# Reading the interface between a minibinder and a TIGR04076 family protein

The surface that the binder covered on this TIGR04076 family protein combined a largely nonpolar helical patch, an exposed strand edge and loops carrying prolines and charged residues. An 85-residue minibinder lay across it, making contact mostly through its own strands.

Target sequence: MPDDSFELYDLRVEVVCPQGHPEGEKMICGAKKGDFFTLEGEMMYLPPGQGISIYSLASVLPLLAAKQRMTHAHDWMSTDALIACPDPNCKSQLKIIRTGIRKFSHAETTVVGLEGNS

Starting binder: SRTLHVTIPYIFVDKDGNETRETAEYDVEYDPRLIGIVQQSYDPEDDVRLLVVPFRNVAVVYLVVKQGNGERVAYPQTFPIEDDN

Predicted structure:
Amino acid sequence: MPDDSFELYDLRVEVVCPQGHPEGEKMICGAKKGDFFTLEGEMMYLPPGQGISIYSLASVLPLLAAKQRMTHAHDWMSTDALIACPDPNCKSQLKIIRTGIRKFSHAETTVVGLEGNS
Amino acid sequence: SRTLHVTIPYIFVDKDGNETRETAEYDVEYDPRLIGIVQQSYDPEDDVRLLVVPFRNVAVVYLVVKQGNGERVAYPQTFPIEDDN
Repeated sequence: MPDDSFELYDLRVEVVCPQGHPEGEKMICGAKKGDFFTLEGEMMYLPPGQGISIYSLASVLPLLAAKQRMTHAHDWMSTDALIACPDPNCKSQLKIIRTGIRKFSHAETTVVGLEGNS
Repeated sequence: SRTLHVTIPYIFVDKDGNETRETAEYDVEYDPRLIGIVQQSYDPEDDVRLLVVPFRNVAVVYLVVKQGNGERVAYPQTFPIEDDN
């Protein structure tokens, strides 16, 4: 088989606070500034002992696969990173950062041949 | 394709840091069979993007708003949809 490789971005998803919020303003979802998880290929990793709000996670999961795909430099997906908390009373945001490029082999990821995906 | 009517609350922060609570209303077109695929549209008059990610009985919609400082922030909301599959 000739070259069957493809590339995806690895990601870091990090809790941030928007600029200008008053000192002492709480993140209602229980998140702390700097809490994060990574995607290394399809695998999600959390630091040992660190949680992530299920509400914050739910808000970003739908976008993660798209953020891992190579997108045109002008695509908003290539430039935009900030997702608000789904709780309107919570001002936390998640930042989705492309951290590196990981190479995959089609043959090592699926049993469907290249011709079968037209 | 289908049309989904969305009403999404968000916060606008102007260039001076003043916050206002807003609600945006749009009709978005999407293909419900593209499960888990981000589908987008852009409204050039409002400078707003809408992202729709359908799952069988729900869709997650993101309203992408440019804040006064130039940052774009996506505001999520979940909507029930009918399962076509």

All structures and binding outcomes here were computed, not measured. Each variant was compared with the working design, the best binder up to that point.

## 1. A24R + Q77R

Binder residues A24 and Q77, in strands 2 and 6, had no steady target contact. Swapped into the working design, the substitutions left predicted binding about the same and were not kept. Neither arginine found a steady partner, so the added charge apparently went unused.

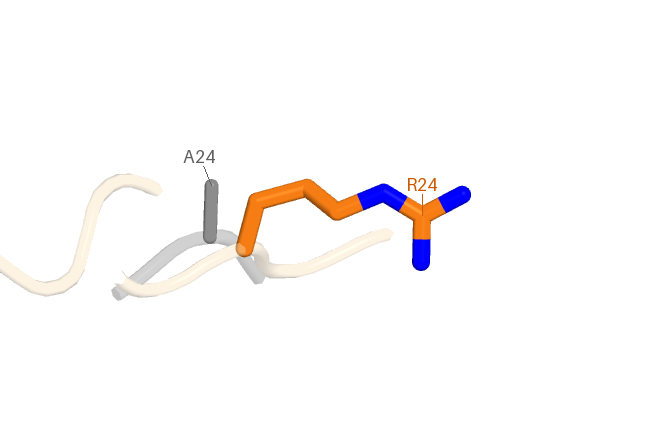
A24R, with no target residue close enough to draw; close-ups show old side chains in gray, new ones in orange and target residues in blue. Dashes in these pictures mark polar contacts in a single prediction; the text follows the consensus of the predictions, so the two can differ.

## 2. F55Y + A74P

The binder's loop residue F55 rested on target P62, while its A74 touched target I83 and formed backbone hydrogen bonds with L82 and A84. This binder was predicted to underperform the working design badly, with no reliable pose. Proline lacks a backbone NH and could have broken the strand pairing, although F55Y may also have contributed.

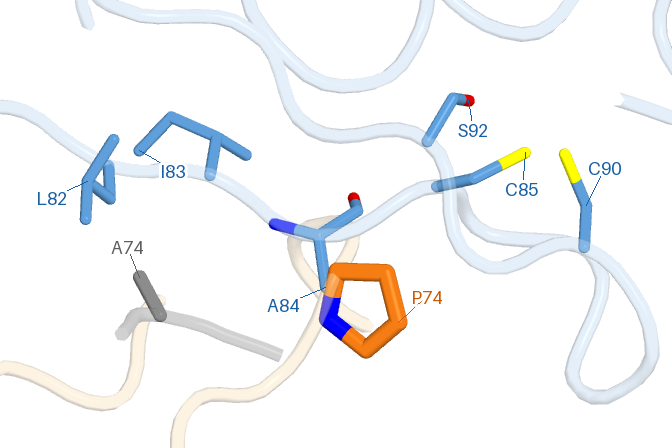
A74P, overlaid on the earlier pose, near target L82, I83 and A84.

## 3. Q40Y

Binder Q40, in strand 3, hydrogen-bonded to target W76. After Q40Y, the model showed a large loss in affinity. It could not place the binder convincingly, so the contacts offered no explanation of why tyrosine fared poorly in this background.

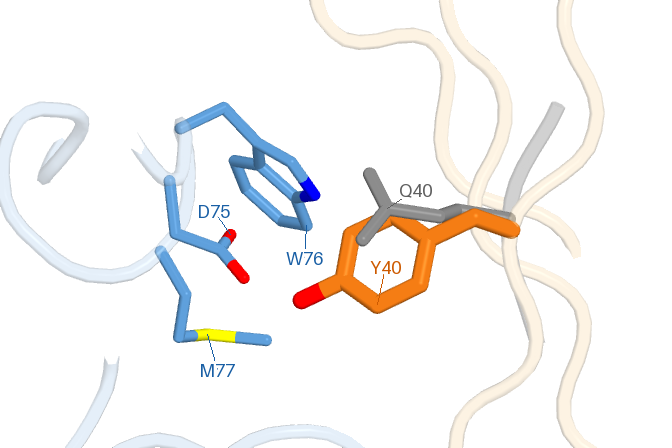
Q40Y, overlaid on the earlier pose, near target D75, W76 and M77.

## 4. Y62L

Binder Y62, in strand 5, lay against target P62 and L63 and hydrogen-bonded to the backbone of S59. Predicted binding strength was far lower than for the working design, and the pose became uncertain. Leucine retains greasy bulk but lacks the ring and hydroxyl, suggesting that hydrophobicity alone was insufficient.

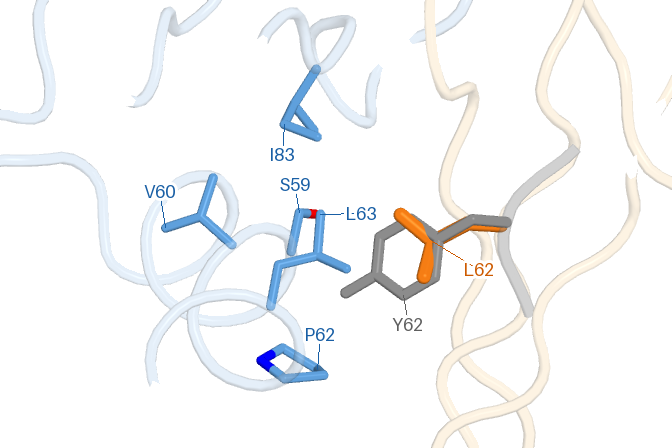
Y62L near target S59, P62 and L63.

## 5. Y62G + V73I

These substitutions replaced the same tyrosine and binder V73, which touched target L82, A84 and Q93. Together they severely impaired predicted binding, leaving no dependable pose. Glycine removes the side chain and tends to destabilize strands, a plausible cause, though the larger isoleucine was not tested separately.

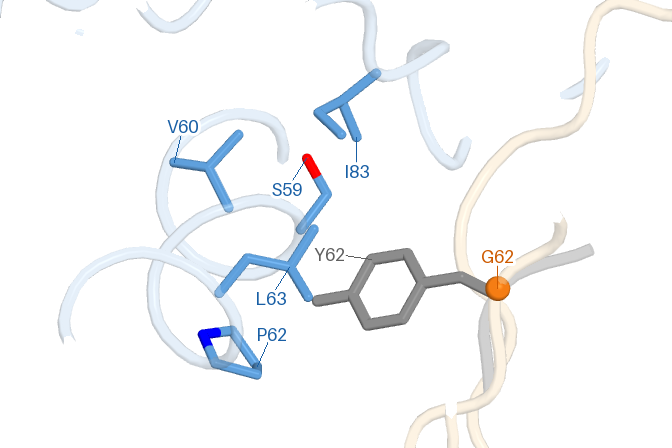
Y62G, overlaid on the earlier pose, near target S59, P62 and L63.

## 6. R49W + L51F

Binder R49 and L51, in strand 4, both leaned on target W76. The variant was predicted to fall far behind the working design, and its placement was unresolved. Two larger aromatic side chains may have crowded the target's tryptophan, but their individual effects were unknown.

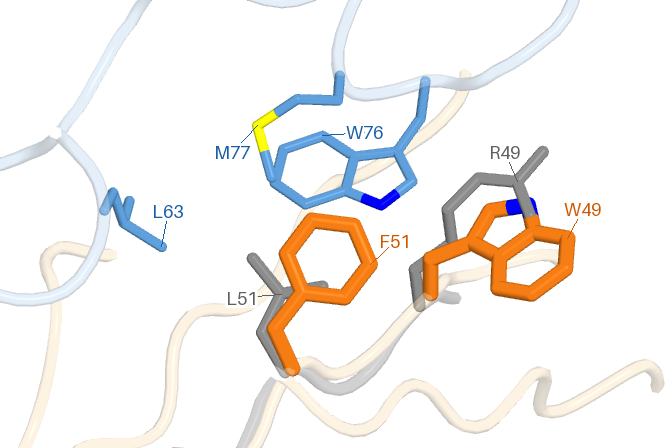
R49W + L51F, overlaid on the earlier pose, near target L63, W76 and M77.

## 7. Y75A

Binder Y75, in strand 6, covered target A84. After Y75A, computed affinity dropped sharply and no trustworthy pose emerged. The ring may have shielded the neighboring backbone hydrogen bonds or supported the binder's sheet, jobs that a methyl group would do poorly.

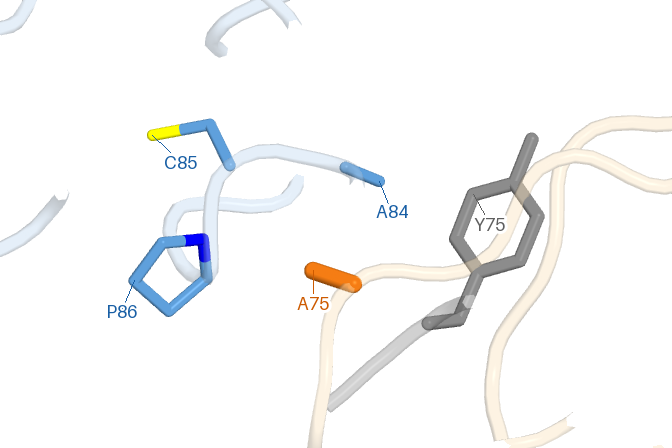
Y75A, overlaid on the earlier pose, near target A84, C85 and P86.

## 8. R21M

Binder R21, in strand 2, hydrogen-bonded to the backbone of target P88. Predicted binding strength stayed roughly level, and the working design was retained. Methionine only grazed target P88 and N89, so the hydrogen bond seemed dispensable, as exposed bonds competing with water often are.

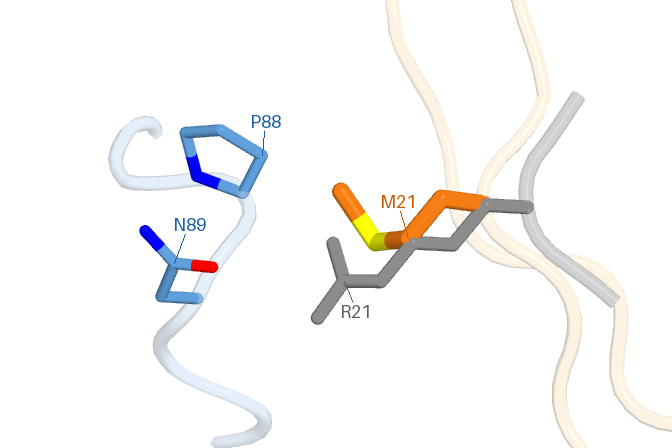
R21M near target P88 and N89.

## 9. E19Q + F55A

Binder E19 formed a salt bridge with target K91, and binder F55 sat on target P62. The substitutions greatly weakened predicted binding, and the model found no convincing arrangement. Losing the ring over the proline could explain this, but a charge was removed at the same time.

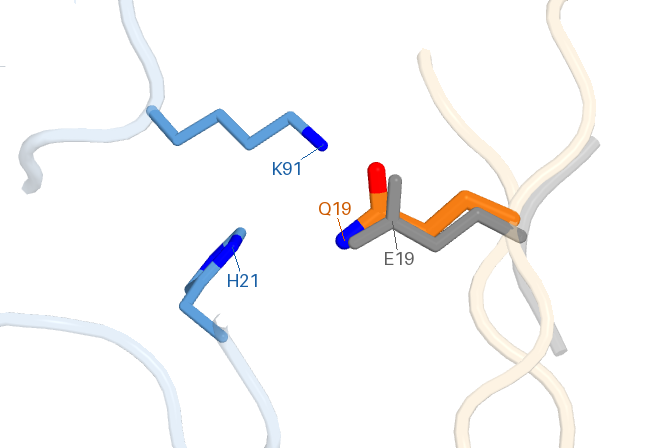
E19Q, overlaid on the earlier pose, near target H21 and K91.

## 10. F55V + Y62D

Binder F55 and Y62 both contacted target P62, with Y62 also reaching L63 and S59. This binder was predicted to trail the working design by a wide margin and had no settled pose. Aromatic rings pack well against proline, and removing both while placing a charge beside a nonpolar patch was probably costly.

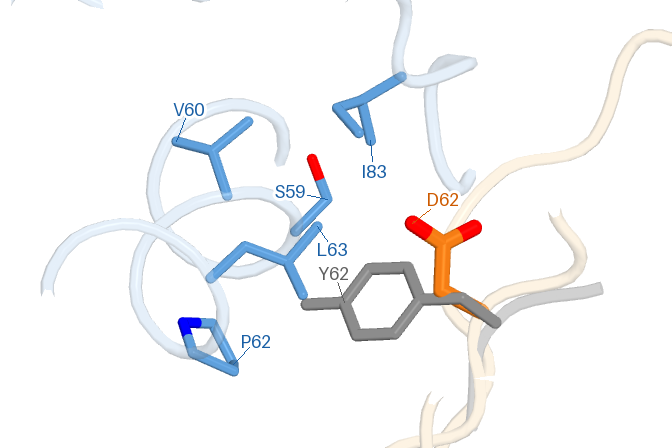
Y62D, overlaid on the earlier pose, near target S59, P62 and L63.

## 11. V58F + A74W

Binder V58, in strand 5, had no steady target contact, while binder A74 paired with the target strand and touched I83. After these substitutions, the model showed a gain in affinity, and this became the working design.

Binder W74 kept the backbone bonds to target L82 and A84, packed against L63, W76, M77, D80 and I83, and hydrogen-bonded to D80. Binder V38 lost contact with target L63, and binder Y62 with target P62. The indole probably filled space that alanine had left open, although F58, still without a steady contact, could have helped indirectly.

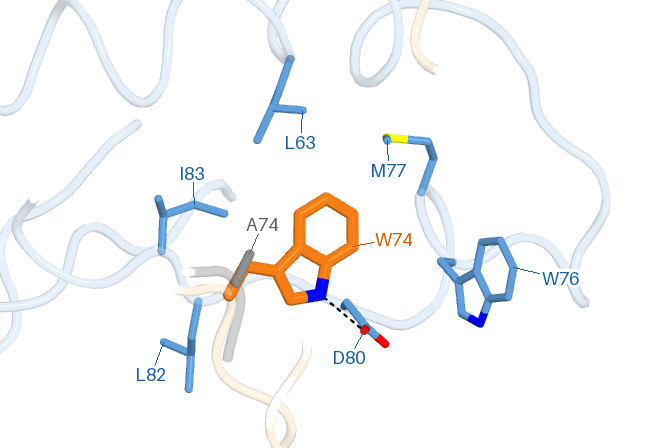
A74W among target L63, W76, M77, D80 and I83.

## 12. Q40Y

In the new working design, binder Q40 rested against target W76. Predicted binding strength was higher with tyrosine, and the substitution was carried forward. Y40 packed against target D75 and W76 and hydrogen-bonded to D75. The same substitution had fared badly in variant 3, so its value depended on the background; perhaps W74 now steadied this region enough for tyrosine to fit.

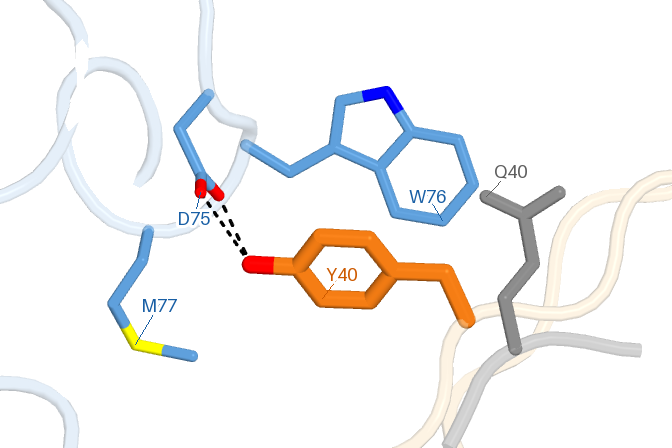
Q40Y near target D75, W76 and M77.

## 13. F12Y

Binder F12, in strand 1, made no lasting target contact. The substitution did not appreciably alter predicted binding and was set aside. Tyrosine made no lasting contact either, so its hydroxyl presumably added little.

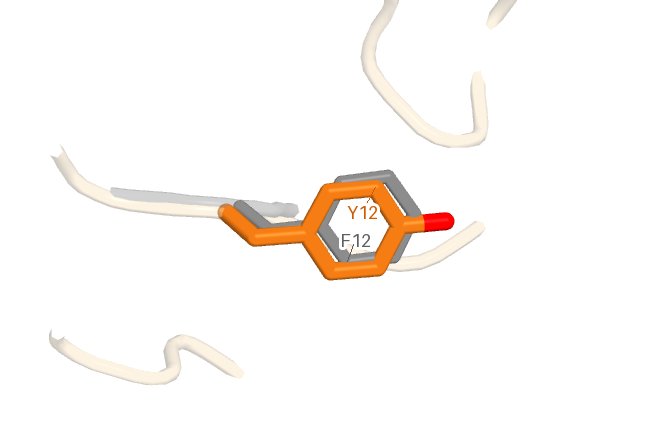
F12Y, with no target residue close enough to draw.

## 14. R72Y + W74A

Binder R72 lay against target D80, and binder W74 spanned target L63, W76, M77, D80 and I83. This binder was predicted to underperform the working design by far. Y72 still touched target D80. A74 kept the backbone pairing but packed only on target W76, which lost contact with binder Y40 and R49. New contacts from binder Y62 and V64 apparently could not compensate. Removing the indole was the likelier cause, though it was not isolated.

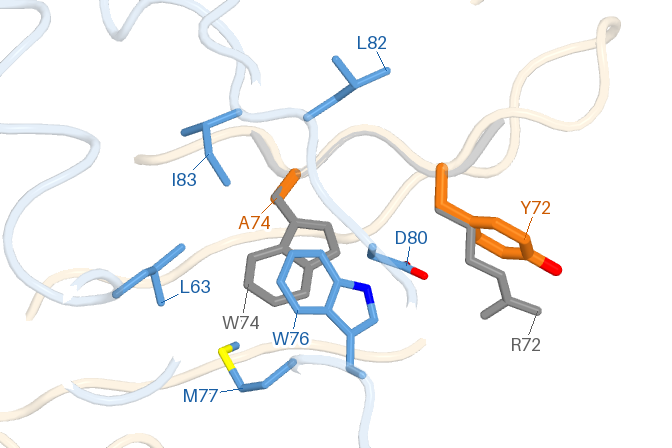
R72Y + W74A near target L63, W76, M77, D80 and I83.

## 15. F12Y + V52T

Neither binder F12 nor V52, in strand 4, touched the target steadily. The model showed near parity in affinity, and the pair was not kept. Neither replacement engaged the target, and threonine, branched like valine, probably suited the strand.

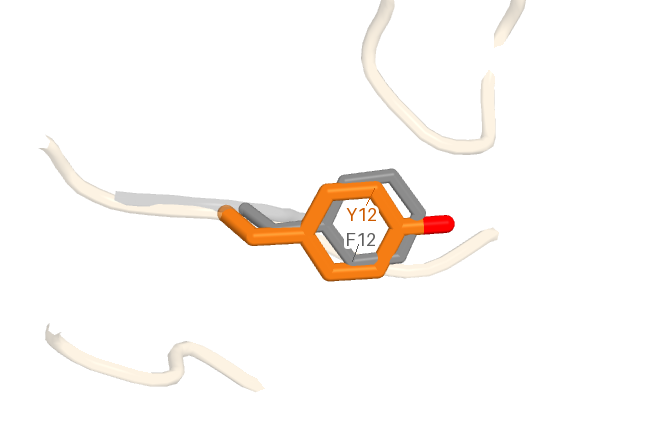
F12Y, with no target residue near enough to show.

## 16. E19S

Binder E19 still formed its salt bridge with target K91. Predicted binding strength with serine was about level, so the working design stood. The bridge disappeared, as did binder R21's hydrogen bond to target P88. These polar links seemed expendable, making F55A the stronger suspect in variant 9, although the background and replacement differed.

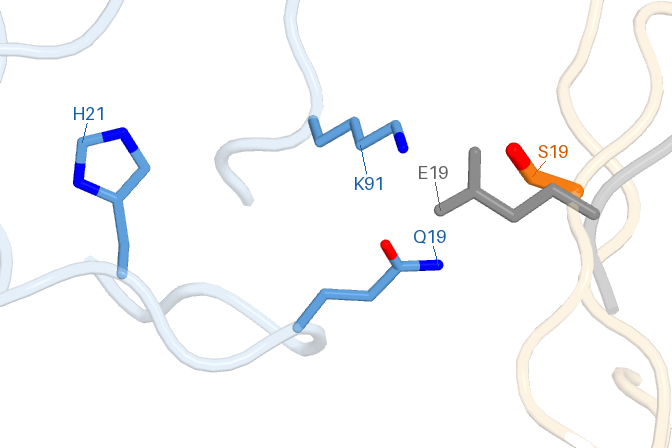
E19S near target Q19, H21 and K91.

## 17. V38P + W74A

The binder's loop residue V38 touched target M77, which binder W74 also covered. Swapped in together, the substitutions heavily impaired predicted binding. P38 contacted target L63 and A66, while A74 retained only its backbone bonds. Binder Y62 and V64 picked up target P62 and W76, respectively. This again suggested that the indole was hard to replace, though proline may have shared the blame.

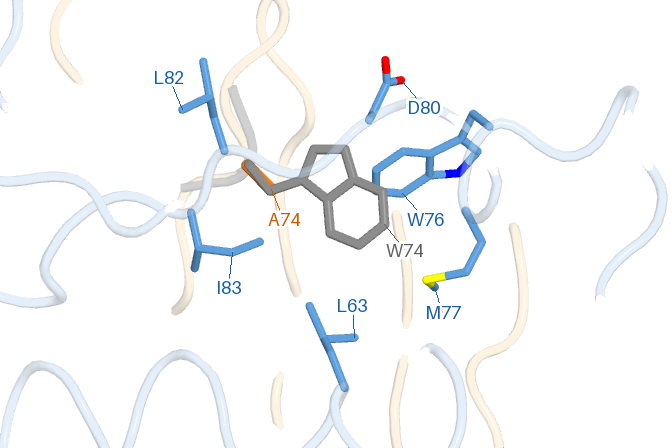
W74A near target L63, W76, M77, D80 and I83.

## 18. Y40M

Binder Y40 touched target D75 and W76 and hydrogen-bonded to D75. The methionine variant was predicted to underperform the working design. M40 reached only target W76, and binder L51 lost its contact with that residue. Tyrosine's rigid ring and hydroxyl probably bridged the two target residues better than a flexible, nonpolar chain could.

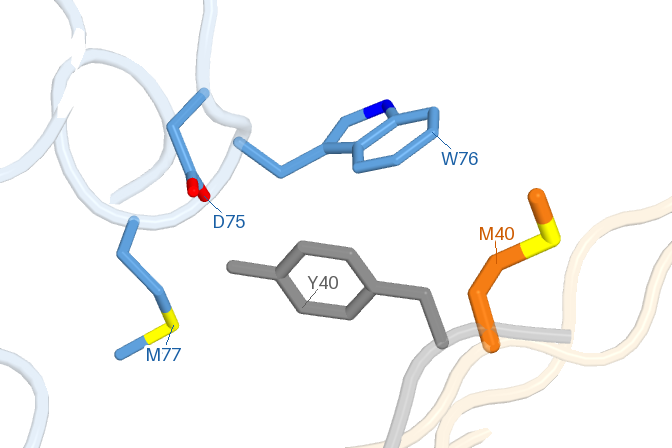
Y40M near target D75, W76 and M77.

## 19. R2K + I37Q

Binder R2, in strand 1, and I37, in a loop, had no steady target contacts. After the substitutions, the model showed a gain in affinity, and both were kept. Neither new residue touched the target steadily, so direct contacts did not explain the gain.

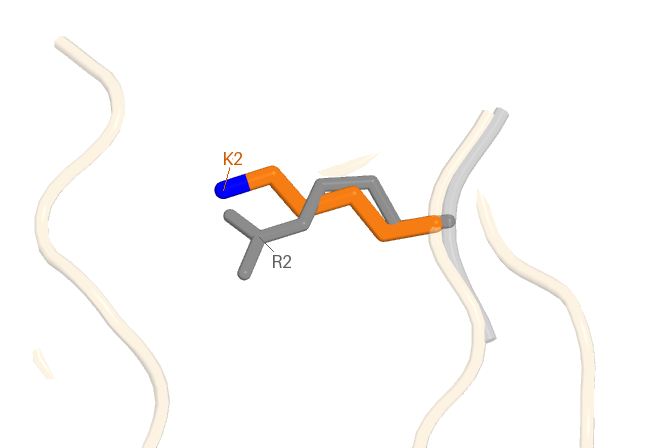
R2K, with no target residue close enough to draw.

## What the predictions favored

Variant 19 was the best design overall. It carried R2K + I37Q + Q40Y + V58F + A74W and was predicted to bind far better than the starting binder, with a confidently modelled interface.

Final binder: SKTLHVTIPYIFVDKDGNETRETAEYDVEYDPRLIGQVQYSYDPEDDVRLLVVPFRNFAVVYLVVKQGNGERVWYPQTFPIEDDN

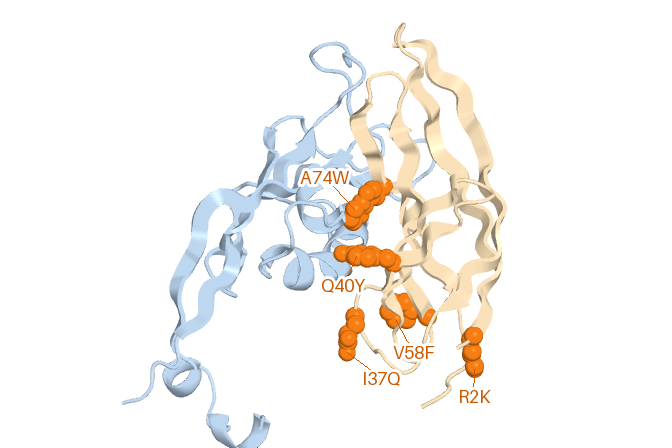
The final complex, with the target in pale blue, the binder in pale orange and side chains that differ from the start as orange spheres.

The predictions favored a binder strand paired with target L82 and A84, with tryptophan at binder position 74 reaching toward target L63, W76, M77 and I83 and hydrogen-bonding to D80. That tryptophan was never tested alone, but both variants removing it fared much worse. With V58F + A74W present, tyrosine at binder position 40 suited target D75 and W76 better than glutamine or methionine did.

Tyrosines at binder positions 62 and 75 also appeared important, the first against target S59 and L63, the second over target A84. Phenylalanine at binder position 55 seemed worth keeping against target P62, although it was only changed in pairs. The polar links from binder E19 and R21 mattered little.

The predictions argued against shrinking these aromatic residues. With less certainty, they also disfavored proline in the pairing strand, a charge at binder position 62, and enlarging binder positions 49 and 51 together beside target W76.